Editing a nanobody against an actinomycete carrier protein

The site posed a problem of mixed chemistry: acidic side chains and loop backbone, which pay a price for leaving water, lay beside a large, mostly nonpolar tryptophan. The target was a carrier domain-containing protein from Actinomycetes, possibly one domain of it, and the binder was a nanobody.

Target: MAQDATARTDEITEKVTSFIRERFLDGDPQGELDETTPLLEWGVLNSLNTVVLLNYVRTDLGVTVPPRKINARDLKNIRNISEMIRKIAAESAA

Starting binder: QVQLVESGGGLVQPGRSLRLSCAASGYTISRGFSAWYRQAPGKQRELVASINMNGGTNYADSVKGRFTISRDNGKNTVYLQMNSLKPEDTAVYYCNVGARGYWGQGTQVTVSS

Computed backbone of the complex, before any changes:
């Protein structure tokens, strides 16, 4: 089963998903949110909601995403967001 | 279950207009994004227009200024107003809604003299 690094990976994805579901989608009553859902095309993420999400990531996950690393490719979906967060977290631990 | 029924297609002369409708059941249009795609014979399906959950729209360059996507939340219906139609607009038009990508059966639009 998942260990320390994988457990952290699962936790990041789970927390980001839950935050987006509850904060931006009213609980996602139609069940459309998954890791590959195109958040920019859907309109879930925009310049404002991205700041709200990244503040949550800083305060709850302890990961500060520098403004220079914010781009549309990393924000495309939850999978890409989680990978961006993991990469930054790994750089900070080094 | 989600069902999408497209209508409004047909044969028209160049320069004329058509309005496509996509009536949805089992899916609430106002909470998601909706799009119109088209596929001409021998070509890949291409995005024509989209409208996101916040009402933001996007258009293919080839239709910008001529086509307008809209929705009526009370009728749970997405529309494509197609003005100044050209022969190159000839295709089967498909409604696509939701992040899970539900598709209608398509409606034929033929623009020919």
């Amino acid at each position: 089963m998942a260990q320390d690094a994988t457990a952290r990976t699962d936790e990041i994805t789970e927390k980001v998903t839950s935050f987006i579901r509850e904060r931006f989608l009213d609980g996602d009553p139609q069940g459309e949110l998954d890791e590959t859902t195109p958040l920019l095309e859907w309109g879930v993420l925009n310049s404002l909601n991205t700041v709200v999400l990244l503040n949550y990531v800083r305060t709850d996950l302890g990961v500060t995403v520098p403004p220079r690393k914010i781009n549309a490719r990393d924000l495309k979906n939850i999978r890409n967001i989680s990978e961006m967060i993991r990469k930054i977290a790994a750089e900070s631990a080094a | 279950q989600v069902q999408l029924v497209e209508s409004g297609g047909g044969l028209v002369q160049p320069g004329r207009s058509l309005r496509l409708s996509c009536a949805a059941s089992g899916y609430t249009i106002s909470r998601g994004f909706s799009a119109w795609y088209r596929q001409a014979p021998g070509k890949q399906r291409e995005l024509v227009a989209s409208i996101n959950m916040n009402g933001g729209t996007n258009y293919a360059d080839s239709v910008k200024g001529r086509f307008t996507i809209s929705r009526d939340n009370g009728k749970n219906t997405v529309y494509l107003q197609m003005n100044s139609l050209k022969p190159e607009d000839t295709a089967v038009y498909y409604c696509n809604v939701g992040a899970r990508g539900y598709w209608g059966q398509g409606t034929q639009v033929t623009v020919s003299s």

Residues are numbered sequentially along each chain, not by an antibody scheme. All structures and outcomes here were computed, and none was tested experimentally. Each trial edited the incumbent, the best design so far, and was compared with it.

Trial 1 changed phenylalanine 33 to asparagine in the binder's CDR1 loop. The model suggested that this left affinity far lower. Phe33 had rested against the target's Trp42, and the variant could not be placed reliably. A short, neutral amide probably offered nothing to replace the ring's contact.

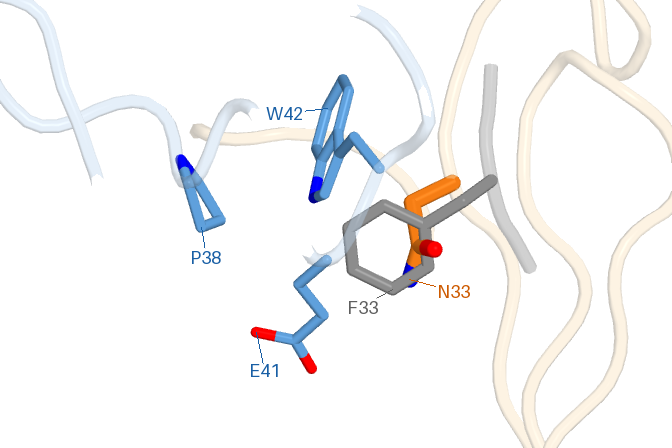
Phenylalanine 33 to asparagine near the target's Pro38, Glu41 and Trp42, with the old side chain gray, the new one orange and target residues blue. Here and below, any dashes link polar atoms that lie close in one sampled model; the text follows the consensus of the predictions, so the two can differ.

Trial 2 changed phenylalanine 33 to lysine. Following this edit, the target was predicted to be bound better. Lys33 gave up the target's Trp42 but lay along its Glu41 and formed a salt bridge with it. A long, positive side chain apparently suited this acidic spot, and the variant became the incumbent.

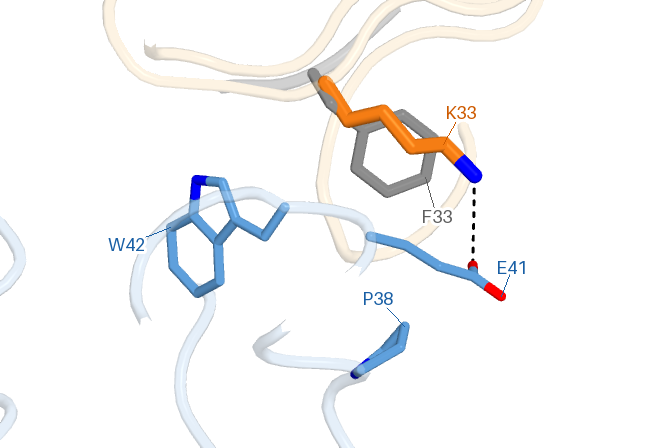
Phenylalanine 33 to lysine, with the target's Pro38, Glu41 and Trp42.

Trial 3 changed threonine 28 to glutamate and glycine 32 to aspartate, both in CDR1. So edited, the binder was expected to bind far less strongly. Thr28 had made a backbone hydrogen bond to the target's Gln30, and Gly32 had grazed its Trp42. No dependable pose remained. Added negative charge may have been repelled by the acidic site, though neither edit was isolated.

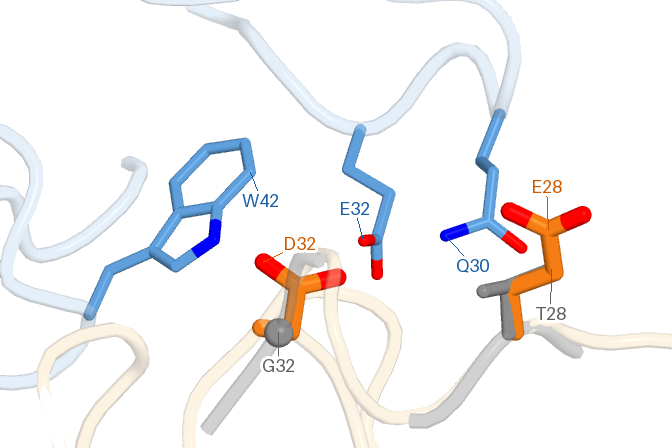
Threonine 28 to glutamate and glycine 32 to aspartate, overlaid on the earlier pose beside the target's Gln30, Glu32 and Trp42.

Trial 4 changed asparagine 54 to aspartate in CDR2. Modelled affinity came out lower. Asn54 had hydrogen-bonded to the backbone of the target's Gly43, whereas Asp54 only brushed that region. The binder's Asn52 gained contact with Trp42, but the likely loss of an amide donor seemed to matter more.

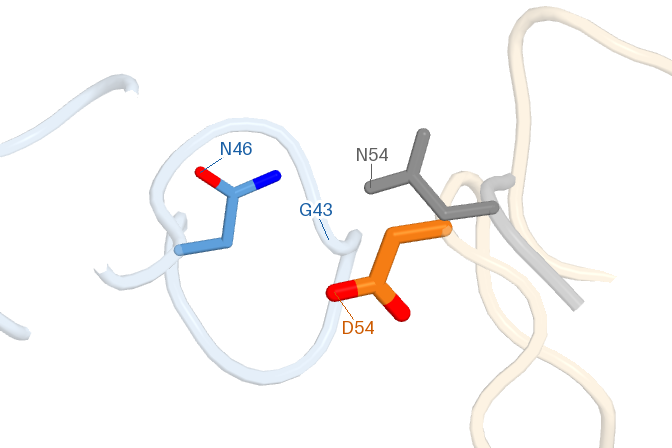
Asparagine 54 to aspartate, with the target's Gly43 and Asn46.

Trial 5 changed glycine 26 to leucine and arginine 31 to glycine in CDR1. The target was then predicted to be bound far worse. Gly26 had only skimmed the target's Gln30, but Arg31 had supplied a salt bridge to Asp26, contact with Pro29 and a backbone hydrogen bond to Trp42. The pose became uncertain, plausibly through losing the arginine, although the leucine could have contributed.

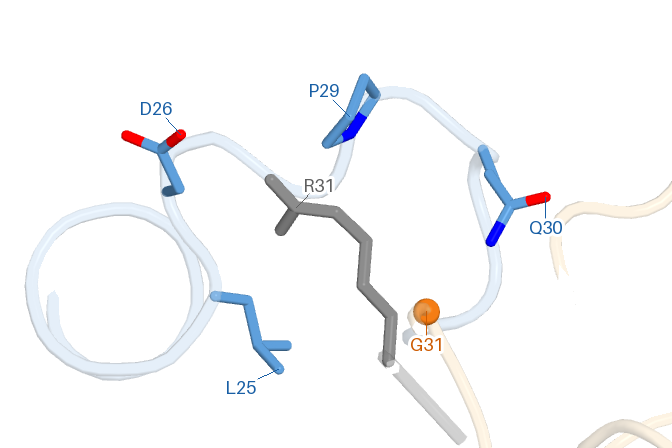
Arginine 31 to glycine, with the target's Leu25, Asp26, Pro29 and Gln30.

Trial 6 changed glycine 98 to aspartate in CDR3. This binder was expected to bind much more weakly. Gly98 had sat at the fringe of the target's Glu32, and the variant found no reliable placement. A carboxylate there may have repelled the glutamate or strained the loop.

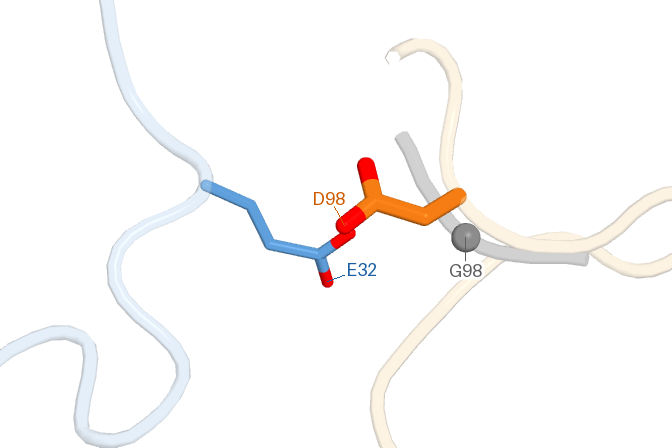
Glycine 98 to aspartate, overlaid on the earlier pose beside the target's Glu32.

Trial 7 changed alanine 99 to phenylalanine and arginine 100 to serine in CDR3. The model suggested far lower affinity. Ala99 had touched the target's Glu32 and Trp42, both binder residues had made backbone hydrogen bonds to Glu32, and Arg100 had bonded to the backbone of Gly31. With no credible pose, added bulk could not be separated from lost charge.

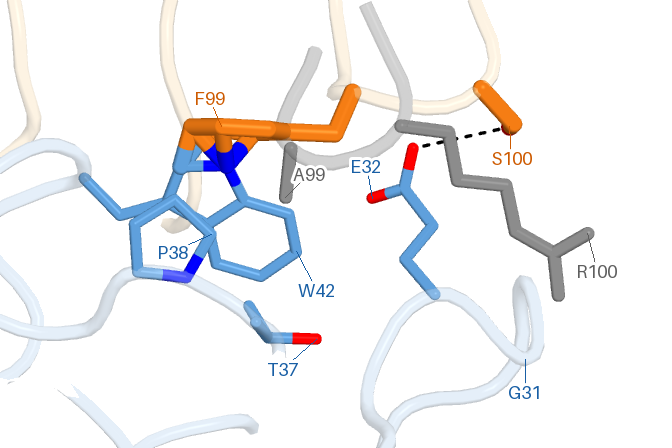
Alanine 99 to phenylalanine and arginine 100 to serine, with the target's Gly31, Glu32, Thr37, Pro38 and Trp42.

Trial 8 changed arginine 31 to asparagine. Following this single edit, predicted binding was far worse, and the pose was unresolved. Asparagine lacks the charge and reach for a salt bridge to the target's Asp26, which supported the inference that this pairing anchored CDR1.

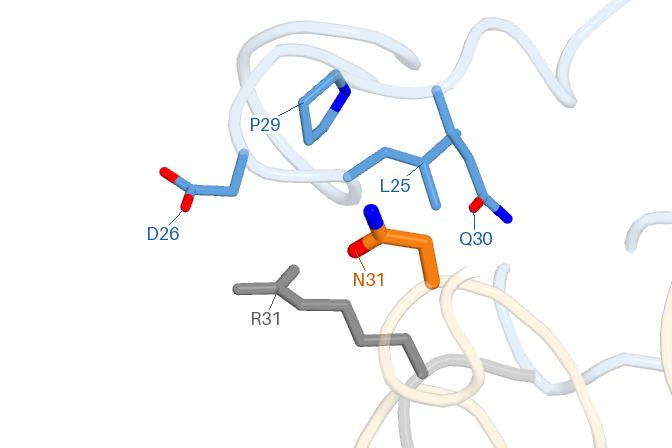
Arginine 31 to asparagine, with the target's Leu25, Asp26, Pro29 and Gln30.

Trial 9 changed tyrosine 27 to glutamine in CDR1. The edited binder was expected to bind far less strongly. Tyr27 had lain against the target's Gln30 and Glu32 and hydrogen-bonded to the latter. The variant had no settled pose, perhaps because a flexible amide could not replace the flat ring.

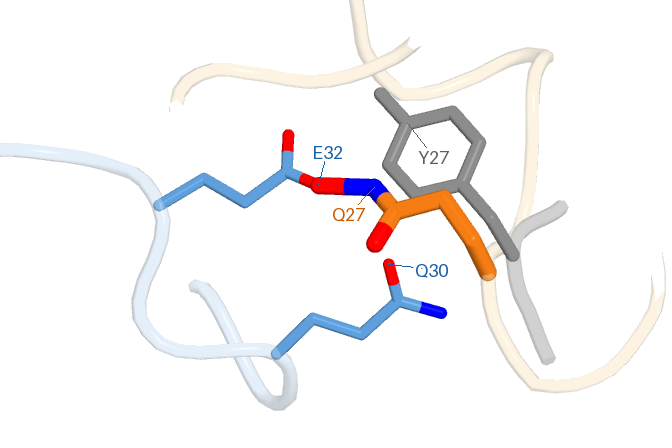
Tyrosine 27 to glutamine, with the target's Gln30 and Glu32.

Trial 10 changed alanine 99 to lysine. Computed affinity fell far below the incumbent's. Lys99 kept the backbone bond to the target's Glu32 and added a salt bridge to Asp34 and a hydrogen bond to Thr36. Elsewhere, despite some new contacts, the binder's Arg31 lost Pro29 and its backbone bond to Trp42, while Lys33 no longer lay along Glu41. The new charge pair apparently came at the expense of the CDR1 fit.

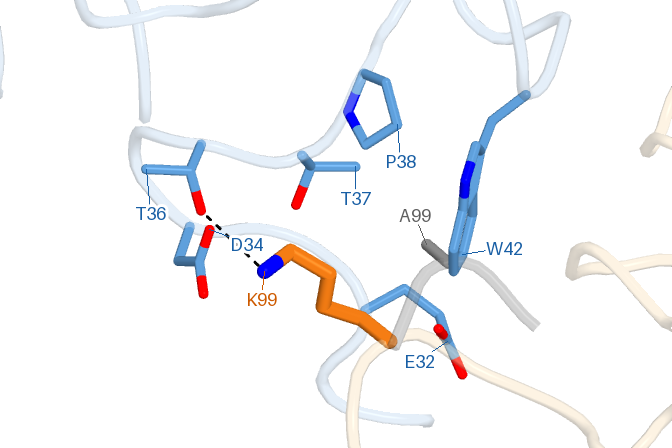
Alanine 99 to lysine, with the target's Glu32, Asp34, Thr36, Thr37 and Trp42.

Trial 11 changed tyrosine 27 to phenylalanine. The target was predicted to be bound about as well as before. Phe27 still covered the target's Gln30 and Glu32, though the hydrogen bond was gone and the binder's Arg31 slipped off Pro29. The ring seemed to matter more than the hydroxyl. The incumbent kept Tyr27.

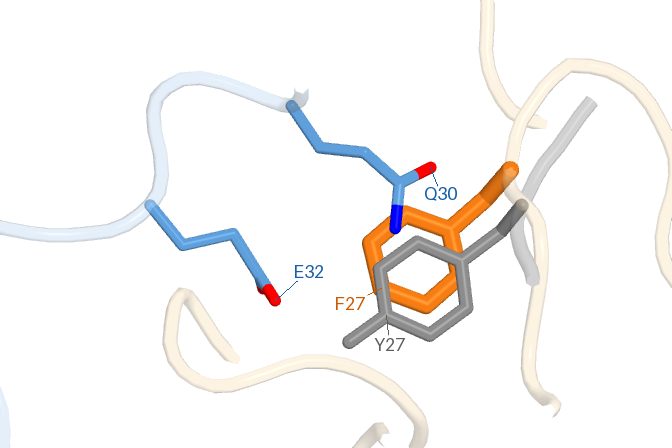
Tyrosine 27 to phenylalanine, with the target's Gln30 and Glu32.

Trial 12 changed methionine 53 to isoleucine in CDR2. With this edit, the binder was expected to bind more strongly. Both residues made a backbone-to-backbone hydrogen bond with the target's Trp42 and touched Trp42, Gly43 and Val44, so the contacts did not explain the gain. The stiffer, branched side chain may have steadied the loop. Ile53 was carried forward.

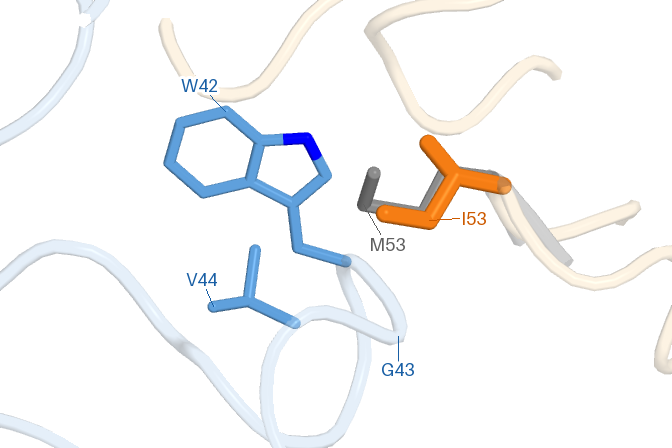
Methionine 53 to isoleucine, with the target's Trp42, Gly43 and Val44.

Trial 13 changed alanine 99 to phenylalanine alone. The model suggested that affinity dropped sharply, and it gave no trustworthy pose. In this background, the ring apparently could not settle where alanine had met the target's Glu32 and Trp42.

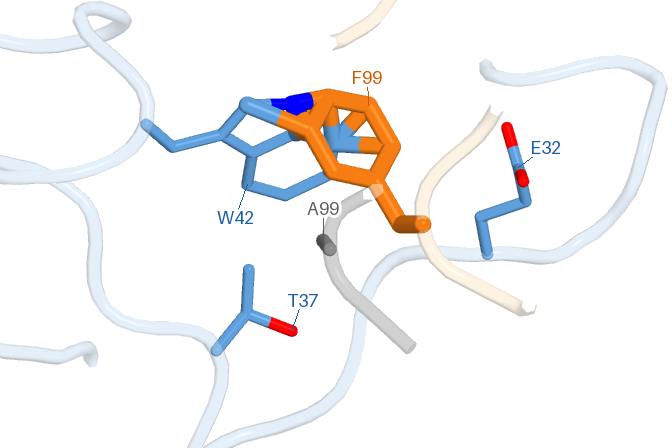
Alanine 99 to phenylalanine, with the target's Glu32, Thr37 and Trp42.

Trial 14 changed threonine 28 to isoleucine together with alanine 99 to phenylalanine. Following these edits, the target was predicted to be bound better. Ile28 kept the backbone bond to the target's Gln30 and now also leaned against it. Phe99 kept the backbone bond to Glu32 and spread over Thr37, Pro38, Glu41 and Trp42, a surface with nonpolar faces suited to a ring. Only Ile28 distinguished this variant from trial 13, so it may have stabilized a pose that accommodated Phe99, but it was never tried alone. Both edits entered the incumbent.

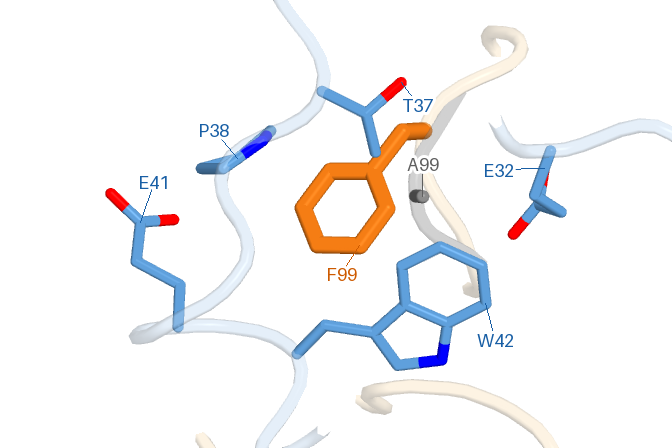
Alanine 99 to phenylalanine, with the target's Glu32, Thr37, Pro38, Glu41 and Trp42.

Trial 15 changed isoleucine 28 to leucine. This binder was expected to bind far less strongly, and its placement was uncertain. Leucine has the same size but branches farther from the backbone, so the fit against the target's Gln30 probably depended on shape as well as hydrophobicity.

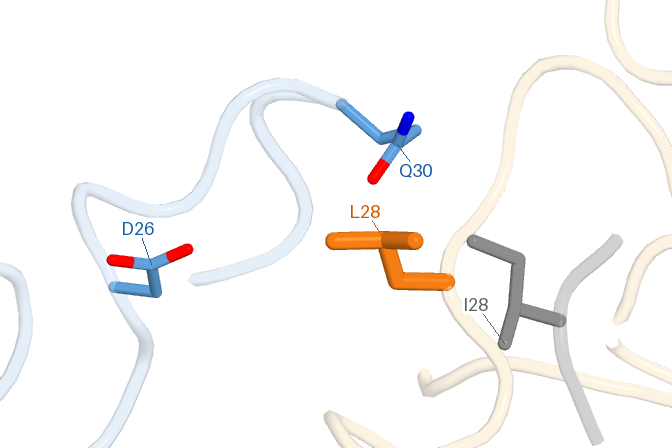
Isoleucine 28 to leucine, with the target's Asp26 and Gln30.

Trial 16 changed phenylalanine 99 to leucine. Modelled affinity was much lower, with no convincing pose. The smaller, nonplanar side chain presumably could not cover the target's Thr37, Pro38, Glu41 and Trp42 as the ring had.

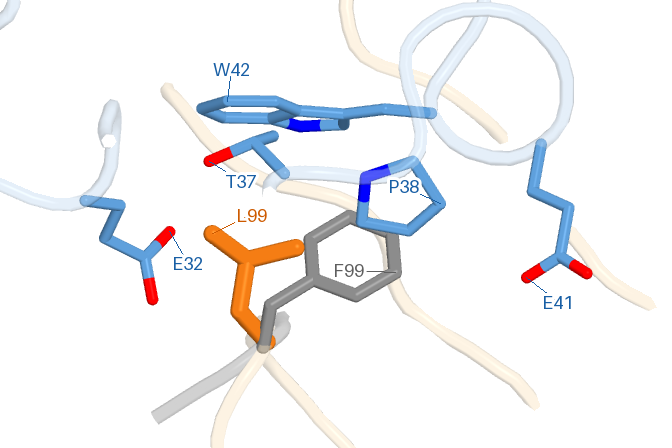
Phenylalanine 99 to leucine, with the target's Glu32, Thr37, Pro38, Glu41 and Trp42.

Trial 17 changed tyrosine 27 to leucine and glycine 32 to tryptophan. Afterwards, the target was predicted to be bound far worse. The pair removed the ring from the target's Gln30 and Glu32 and added bulk near its Trp42. Either could have explained the lack of a reliable pose.

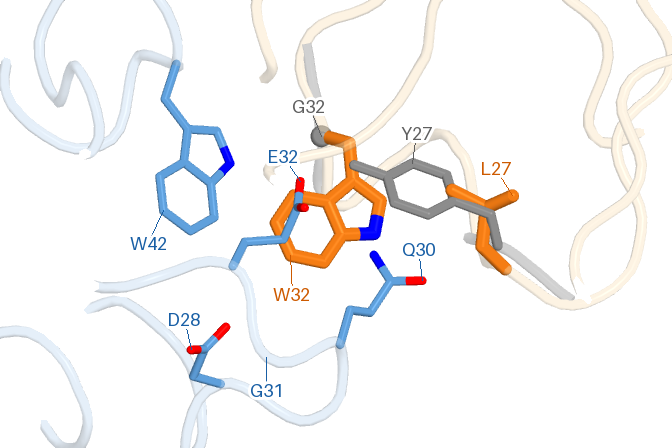
Tyrosine 27 to leucine and glycine 32 to tryptophan, overlaid on the earlier pose beside the target's Gln30, Glu32 and Trp42.

Trial 18 changed asparagine 52 to aspartate in CDR2. So edited, the binder was expected to bind far more weakly. Asn52 had rested on the target's Gly43, and the variant could not be positioned with confidence. Since the shapes are similar, negative charge near the target's Glu41 was a plausible cause.

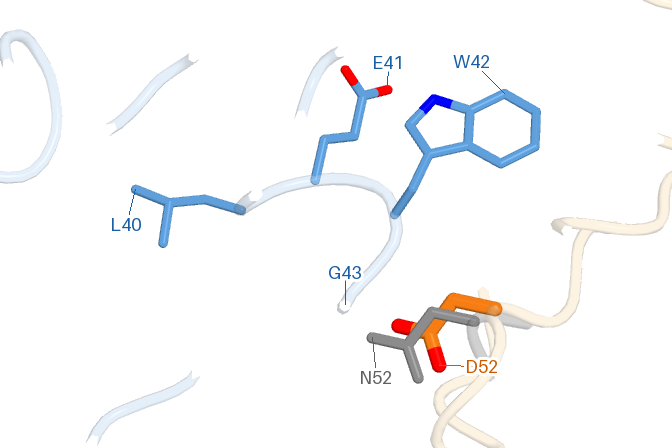
Asparagine 52 to aspartate, with the target's Leu40, Glu41, Trp42 and Gly43.

The best design was that of trial 14, carrying Ile28, Lys33, Ile53 and Phe99. It was predicted to bind far better than the starting design, through a confidently modelled interface.

Final binder: QVQLVESGGGLVQPGRSLRLSCAASGYIISRGKSAWYRQAPGKQRELVASININGGTNYADSVKGRFTISRDNGKNTVYLQMNSLKPEDTAVYYCNVGFRGYWGQGTQVTVSS

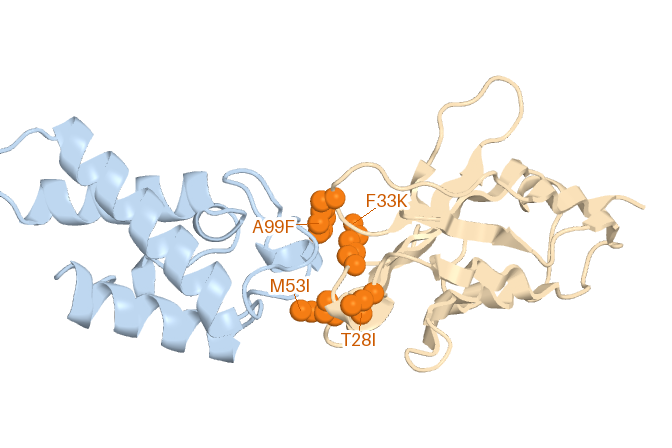
The final complex, with the target pale blue, the binder pale orange and the side chains that differ from the start as orange spheres.

For this target, the predictions favored positive side chains at binder positions 31 and 33, paired with the target's Asp26 and Glu41. They favored an aromatic ring at 27 over the target's Gln30 and Glu32, isoleucine at 53 against Trp42 through Val44, and neutral amides at 52 and 54 beside Gly43. Phenylalanine at 99 was favored only alongside isoleucine at 28. The binder's Arg100 held the backbone of the target's Gly31, though its value was never isolated.

The predictions argued against adding acidic residues, since every variant that did so fared worse, and against leucine as a stand-in at 28 or 99. Positive charge was not welcome everywhere either: lysine at 99 gained a salt bridge yet lost far more in predicted binding, apparently by disturbing contacts already in place.